# Designing a minibinder for a PadR regulator

The target is a bacterial protein, the transcription regulator PadR N-terminal domain-containing protein.

Target sequence: MSTPTIGSLELAALLAVARLGEEAYGLAIRRDLAARLGRDHSVGAIYTTLQRLEDKGLLTSHASAPLPVRGGRSRRHFTLTGAGTRALRAAQRQAVSMWAGVGLLGPEPA

Starting binder: MSNEVFEFRFKGEKYWILVNEKKGKFSIYDHEAILLEEPSKKELDAVIEFLRKKGVKVKRFKSDDEYEKYQ

Backbone model:
Amino acid sequence: MSTPTIGSLELAALLAVARLGEEAYGLAIRRDLAARLGRDHSVGAIYTTLQRLEDKGLLTSHASAPLPVRGGRSRRHFTLTGAGTRALRAAQRQAVSMWAGVGLLGPEPA
Amino acid sequence: MSNEVFEFRFKGEKYWILVNEKKGKFSIYDHEAILLEEPSKKELDAVIEFLRKKGVKVKRFKSDDEYEKYQ
């Protein structure tokens, strides 16, 4: 079975969801990616990416329980599907394969 | 088929309306939380008109691909 095409921000977002677990909501994902990539993406770009991943069946989402805050706002939390987990594993295998045989300049650390 | 995105500012804060064509629904978000969760897409025009009548500039992107290029 072929793996769905995944863009670079889509892959990054899937990884962020995997890292964040129960805390995988838009702002948390944005903050995680900013820390990892050294640059920020707009909240809108994060939301559109997450929606695209959900439409591809790689994520599901649900509204959190109402928060005990004024307004009763919910957050939308994202979870990897089985297909999402498989897509991440396939991407990891591909990355390992693509790096195989590539030497780095200078001596390797012990 | 493409999922429209709308972007607007209100009282100094930025908001997004994400249309989901597959579900026939949309949601409104701010930077942290869902403000309006998945009403029918049939209500979208009324929401946009309400915002515009209040003087809110609503930017429309015909697809999430177009929105991503804007970013």
């Amino acid at each position: 079975m072929s793996t769905p095409t995944i863009g670079s921000l889509e892959l990054a977002a899937l990884l962020a969801v995997a890292r964040l677990g129960e805390e995988a909501y838009g702002l948390a994902i944005r903050r995680d990616l900013a820390a990892r990539l050294g640059r920020d993406h707009s909240v809108g770009a994060i939301y559109t990416t997450l929606q695209r991943l959900e439409d591809k069946g790689l994520l599901t989402s649900h509204a959190s329980a109402p928060l005990p805050v004024r307004g009763g706002r919910s957050r939308r939390h994202f979870t990897l599907t089985g297909a999402g987990t498989r897509a991440l594993r396939a991407a990891q295998r591909q990355a390992v394969s693509m790096w195989a045989g590539v030497g780095l300049l200078g001596p390797e650390p012990a | 088929m493409s999922n429209e995105v709308f972007e607007f500012r209100f009282k100094g804060e930025k908001y997004w309306i994400l249309v989901n064509e597959k579900k026939g629904k949309f949601s409104i978000y701010d930077h942290e939380a869902i403000l309006l969760e998945e009403p029918s897409k049939k209500e979208l025009d009324a929401v946009i008109e309400f915002l515009r009548k209040k003087g809110v500039k609503v930017k429309r992107f015909k697809s999430d691909d177009e929105y991503e290029k804007y970013q």

All structures and binding effects here are computed, and it would take experiments to confirm them.

## Mutant 1

What does H31D+I34E+D64Q do, changing a loop, strand 4 and helix 2 of the binder?

Prediction: It ranks about level with the starting design, which is kept. Neither can be placed reliably on the target, so there are no contacts to compare.

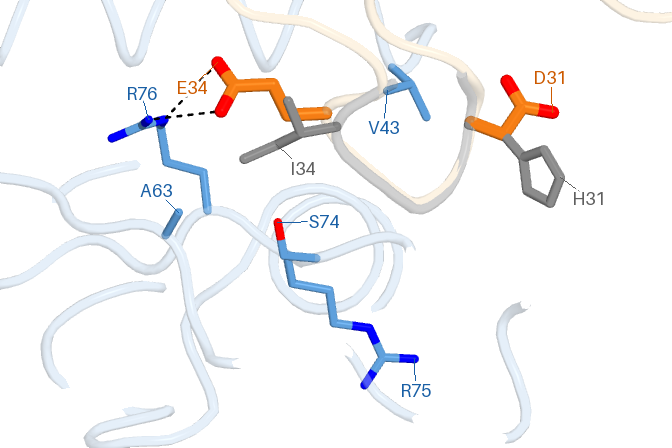
I34E and H31D, with old side chains gray and new ones orange, beside target V43, S74, R75 and R76 in blue. These views use one predicted model apiece and draw its polar contacts as dashes; only those that persist from model to model count as bonds in the text.

## Mutant 2

How does the starting design respond to D30I+A33I+I34Y, in strands 3 and 4?

Prediction: The mutant underperforms in silico and is set aside. These replacements remove a charge and add bulk, but the binding mode is uncertain before and after, leaving the loss unexplained.

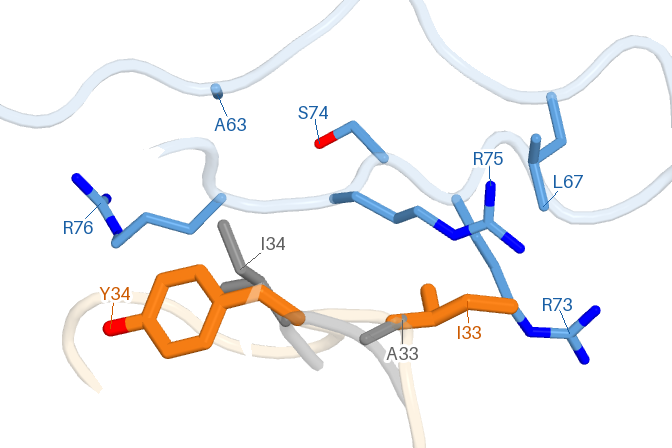
I34Y and A33I with target A63, L67, R73 and R75.

## Mutant 3

What happens when E32D shortens an acidic side chain in a binder loop?

Prediction: A large predicted gain makes this the best design so far. The binder now takes a defined position, with its D32 resting against target L27 and forming a salt bridge to target R75. Aspartate has the same charge as glutamate but one fewer methylene, so the benefit probably comes from where the charge sits or how the loop turns.

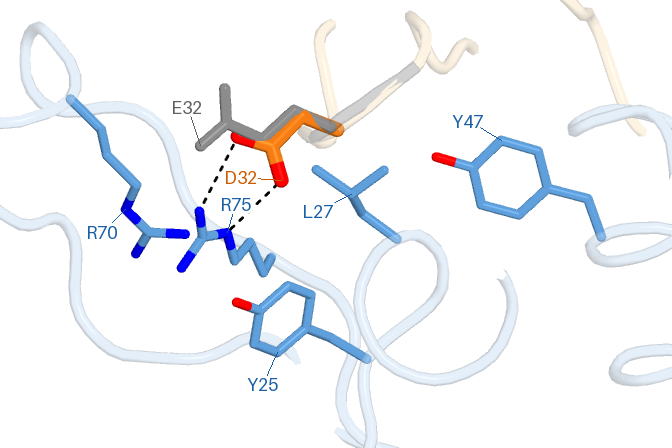
E32D with target L27, Y47, R70 and R75.

## Mutant 4

With E32D carried forward, what comes of L18M+H31S+I34Y, in strand 2, a loop and strand 4?

Prediction: It outperforms the E32D design by a wide margin in silico and becomes the best design so far. Binder L18 lay against target Y47 and Q51; the more flexible methionine meets Y47 and T48 on that helix. Binder H31 only grazed target L27, V43 and Y47, whereas the small serine makes a backbone hydrogen bond to target R30. Binder Y34 lies against target R73 and R75, plausibly because an aromatic ring suits the flat ends of arginines. It gives up isoleucine's contacts with target A63, S74 and R76, including a backbone bond to S74.

Elsewhere, binder A33 gains contact with target G26 and L27, while binder N20 and D30 lose hydrogen bonds to target D55 and Y47, respectively. No single replacement can take the credit, and I34Y was also part of the losing mutant 2.

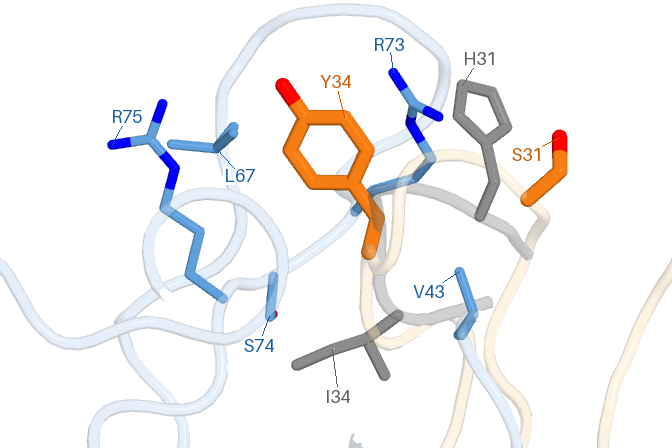
I34Y and H31S in superimposed designs, with target V43, R73, S74 and R75.

## Mutant 5

Building on L18M+H31S+E32D+I34Y, how does A33T+E38R+D65N fare, in strand 4, a loop and helix 2?

Prediction: The predicted loss is large. Binder A33 nestled among target G26, L27, V43 and Y47, but the branched threonine sits by target R73 and S74 instead. Reversing the charge at binder position 38 removes a salt bridge to target R76, and neutralizing position 65 removes another to target R52. Both fit and charge may contribute.

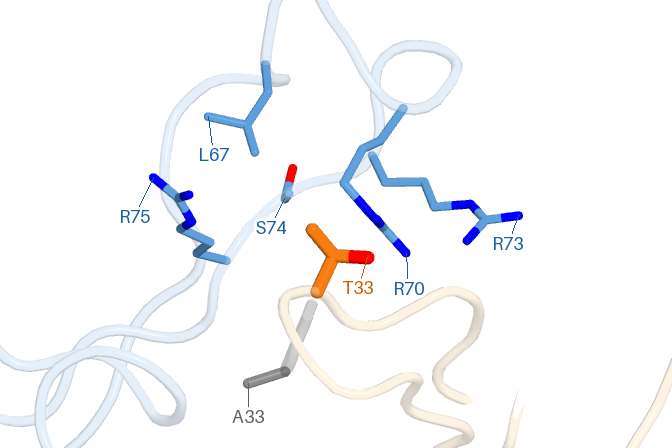
A33T in superimposed designs, with target R70, R73, S74 and R75.

## Mutant 6

What follows from N3R+N20L+E38L, which alters two binder loops and strand 2?

Prediction: It heavily underperforms the best design so far in silico. Binder N3 had hydrogen-bonded to target D55, N20 had touched target Q51, and E38 had paired with target R76. The mutant has no dependable placement, so the cause is unclear, although leucine cannot supply that salt bridge.

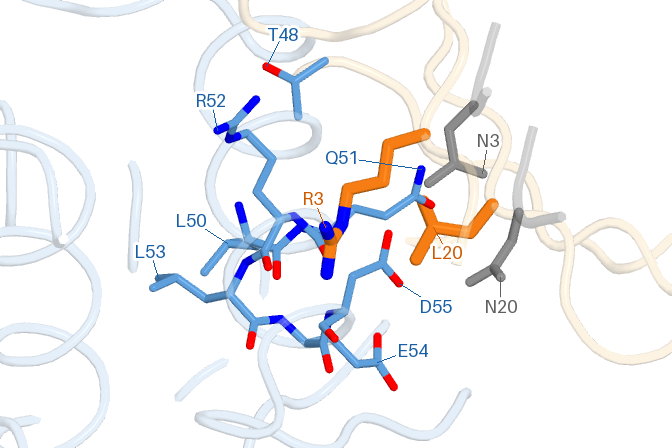
N3R and N20L in superimposed designs, with target Q51, E54 and D55.

## Mutant 7

Does S31N+A33S+E38L, in and around binder strand 4, help or hurt?

Prediction: It brings a large predicted loss. Binder N31 only brushes target L27, R30 and V43, without the backbone bond that serine made to R30. Binder S33 stays near target G26, L27 and Y47, but trades a hydrogen bond to Y47 for one to the backbone of L27. Binder L38 has no lasting partner, so the salt bridge to target R76 is gone. These effects cannot be separated.

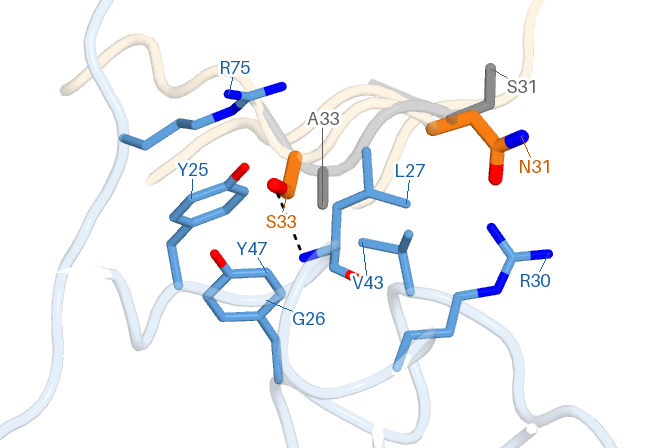
A33S and S31N with target G26, L27, R30 and Y47.

## Mutant 8

Where does W16Y+A33E+Y34Q, in binder strands 2 and 4, rank?

Prediction: It underperforms by a long way in silico, and its position on the target becomes uncertain. Binder W16 had covered target V43 and G44, and Y34 had leaned on target R73 and R75. Less aromatic surface may hurt, as may a charged glutamate in alanine's snug site by target G26 and L27.

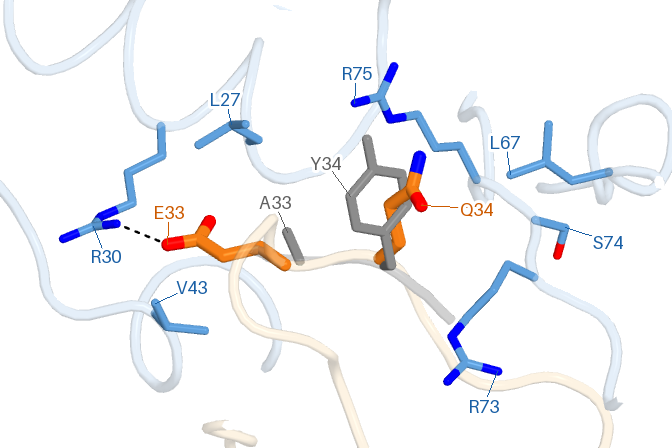
A33E and Y34Q with target L27, V43, R73 and R75.

## Mutant 9

What does L35F alone do in binder strand 4?

Prediction: The result is a large predicted loss. Leucine lay against target S74 and shared a backbone-to-backbone hydrogen bond with it, as paired strands do. Phenylalanine contacts target R73 instead, and the backbone bonds from binder S31 to target R30 and binder A33 to target Y47 disappear. The ring appears to shift this whole stretch of the binder.

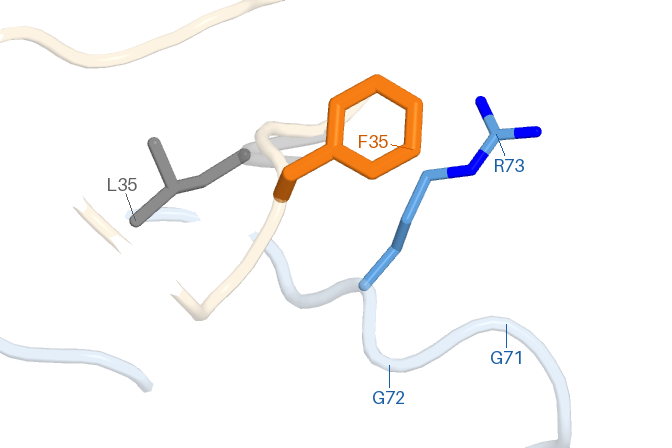
L35F in superimposed designs, with target G71, G72 and R73.

## Mutant 10

How does D64L, a nonpolar replacement in binder helix 2, compare with the best design so far?

Prediction: It underperforms sharply in silico. Aspartate touched target T48 and R52 and formed a salt bridge with the latter. Leucine touches both and adds target Q51, but cannot pair with a charge; binder N20 also loses its contact with Q51. The salt bridge seems to be worth more here than extra nonpolar surface.

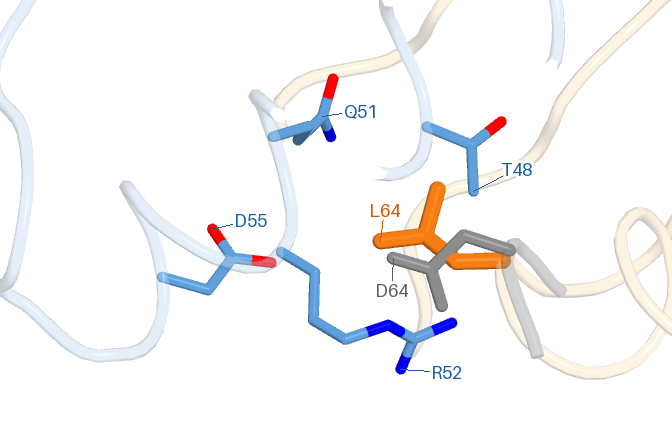
D64L with target T48, Q51, R52 and D55.

## Mutant 11

What is the effect of N20Q+Y29F+L35W, across binder strands 2, 3 and 4?

Prediction: A large predicted loss follows, with no trustworthy model of the complex. Phenylalanine lacks the hydroxyl that binder Y29 likely used to bond to target R76. The other replacements enlarge side chains that sat against target Q51 and S74, so crowding is also possible.

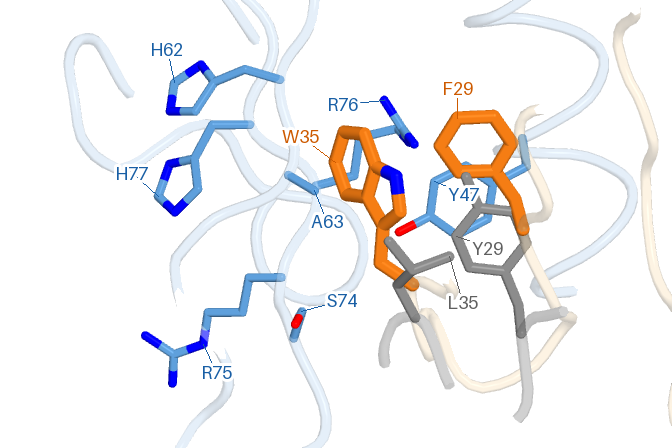
L35W and Y29F in superimposed designs, with target Y47, S74 and R76.

## Mutant 12

What about N20H+S27A+E68D, in binder strand 2, strand 3 and helix 2?

Prediction: This mutant greatly underperforms in silico, and its binding mode is unresolved. Binder N20 had met target Q51, S27 had only skimmed target R76, and E68 had formed a salt bridge with target R52. A shorter acid might not reach R52, but the effect of that replacement is not isolated.

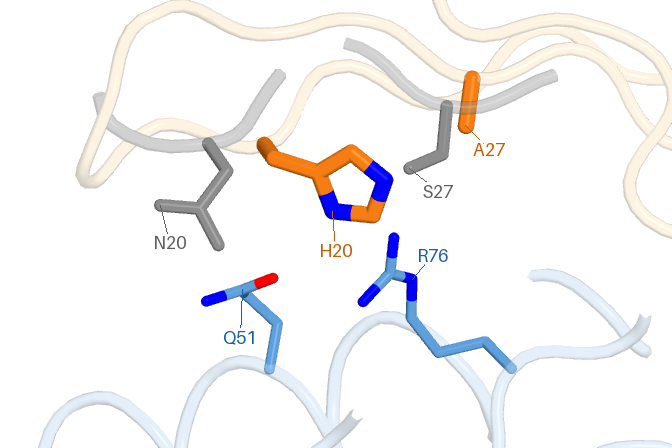
N20H and S27A with target Q51 and R76.

## Mutant 13

What happens when K23N removes a positive charge from a binder loop?

Prediction: The design suffers a large predicted loss. Lysine formed a salt bridge with target E54 while sitting near the like charge of target R76. Asparagine keeps no stable contact with the target, which suggests that the attraction outweighed the repulsion.

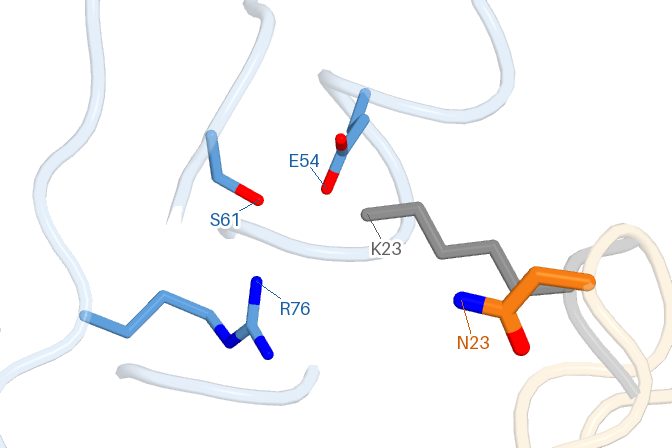
K23N with target E54, S61 and R76.

## Mutant 14

How does D30H+L35M+Q71R fare, changing strands 3 and 4 and the binder's last residue?

Prediction: In silico it underperforms severely, and it cannot be positioned with confidence. Binder D30 had paired with the charge of target R73, L35 with the backbone of target S74, and Q71 had touched target A45. Removing an acid and adding a base may suit this arginine-rich site poorly.

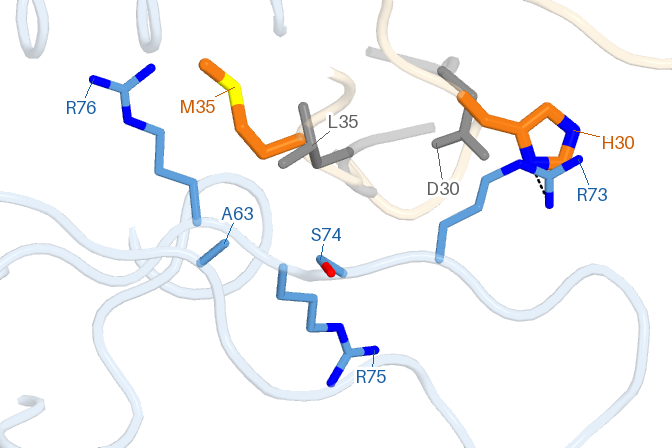
L35M and D30H with target R73, S74, R75 and R76.

## Mutant 15

What does the strand 4 replacement L35M do by itself?

Prediction: It is enough for a large predicted loss. Methionine keeps the backbone bond to target S74, but its side chain rests on target R76 instead, and binder S31 loses its bond to target R30. Phenylalanine also gave up the S74 packing and the R30 bond, so leucine's particular shape may help hold this region in place.

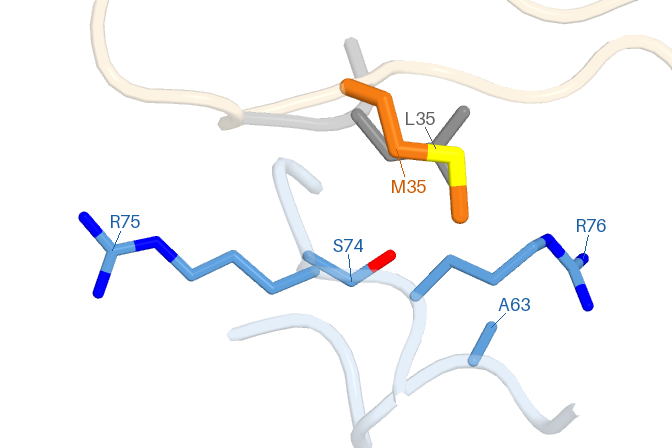
L35M with target A63, S74, R75 and R76.

## Mutant 16

How does the binder take Y29R in strand 3?

Prediction: The mutant strongly underperforms in silico, with no settled placement. Tyrosine did two jobs, lying against target Y47 and hydrogen-bonding to target R76. Arginine removes the ring and would bring a positive charge near R76, either of which could account for the result.

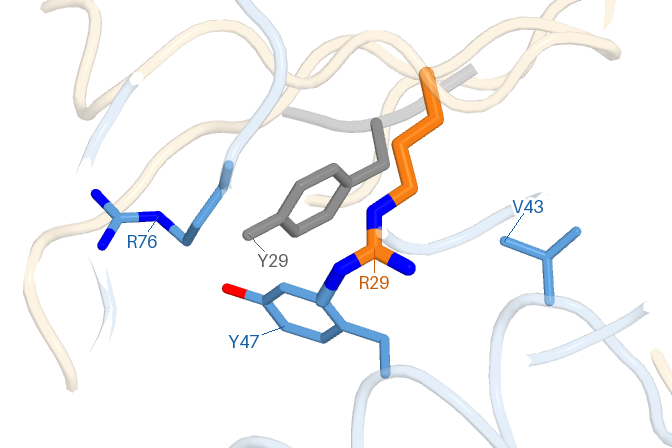
Y29R with target V43, Y47 and R76.

## Mutant 17

What comes of putting an aromatic ring in binder strand 2 with N20F?

Prediction: The predicted loss is large, and the modelled complex becomes unreliable. Asparagine sat against the polar target Q51. Leucine, glutamine and histidine here also appeared in losing mutants, though with other replacements, so the site may prefer a side chain that is both short and polar.

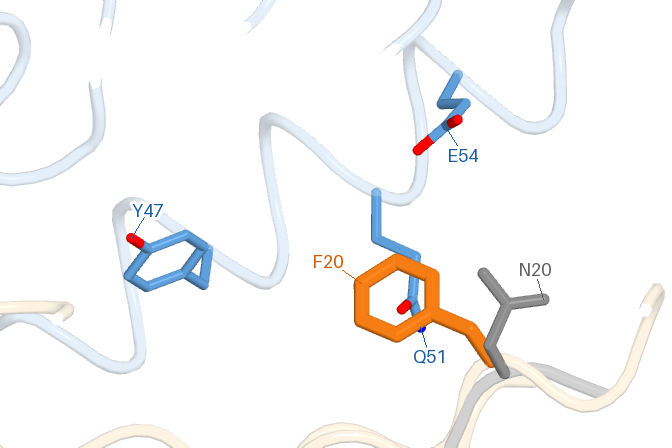
N20F in superimposed designs, with target Y47, Q51 and E54.

## Mutant 18

Where does V19E+K22Y+A33I land, with replacements in strand 2, a loop and strand 4?

Prediction: It underperforms the best design so far by a wide margin in silico. Binder V19 had made a backbone hydrogen bond to target Q51, and K22 had bonded to the backbone of target D55. Isoleucine may overfill alanine's site by target G26 and Y47, but without a credible placement the contacts cannot say which replacement matters.

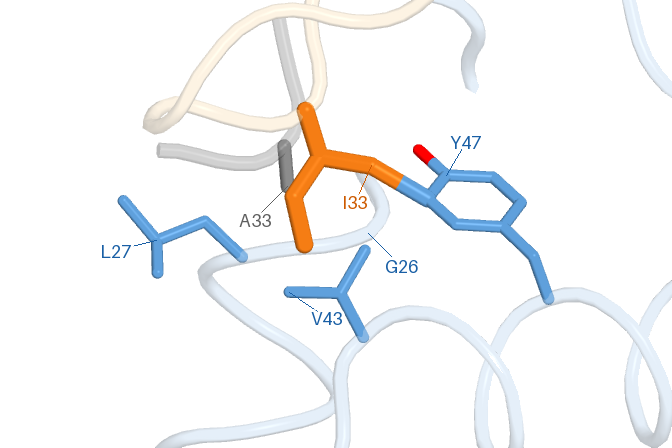
A33I with target G26, L27, V43 and Y47.

## What the predictions favor

The best design overall is mutant 4, carrying L18M+H31S+E32D+I34Y, with a large predicted gain over the start.

Final binder: MSNEVFEFRFKGEKYWIMVNEKKGKFSIYDSDAYLLEEPSKKELDAVIEFLRKKGVKVKRFKSDDEYEKYQ

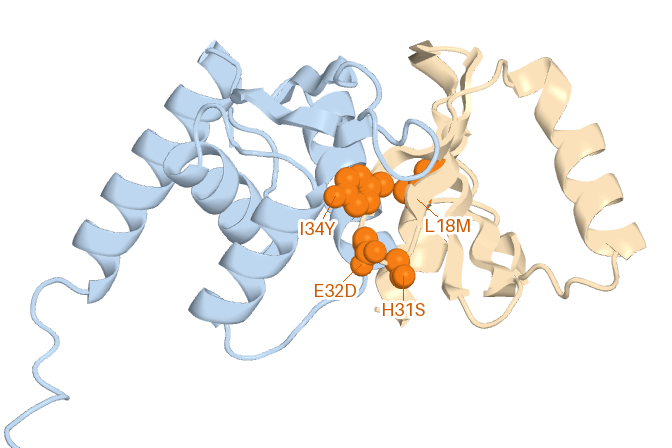
The final complex, with the target pale blue, the binder pale orange and side chains that differ from the start as orange spheres.

The predictions favor short side chains where the binder turns into strand 4. Aspartate at binder position 32 is the only replacement shown to help alone, and in the final model it pairs with target R70. Beside it, binder S31 bonds to target R30, and A33 fits among target G26, L27, V43 and Y47. Every mutant with a larger residue at 33 ranks lower, though each has other changes too. Along target strand residue S74, leucine at binder position 35 is preferred to either methionine or phenylalanine.

Aromatic and nonpolar side chains cover the target helix from V43 to T48: binder W16, M18, Y29 and Y67. Binder Y34 offers another ring to target R73 and R75, while the compact, polar N20 meets target Q51.

Around these contacts, the models favor complementary charge. Binder D30 and E38 pair with target R73 and R76, binder D64, D65 and E68 gather around target R52, and binder K23 pairs with target E54. The predictions argue against removing these charges, putting arginine at binder position 29, or adding bulk at binder positions 20, 33 and 35.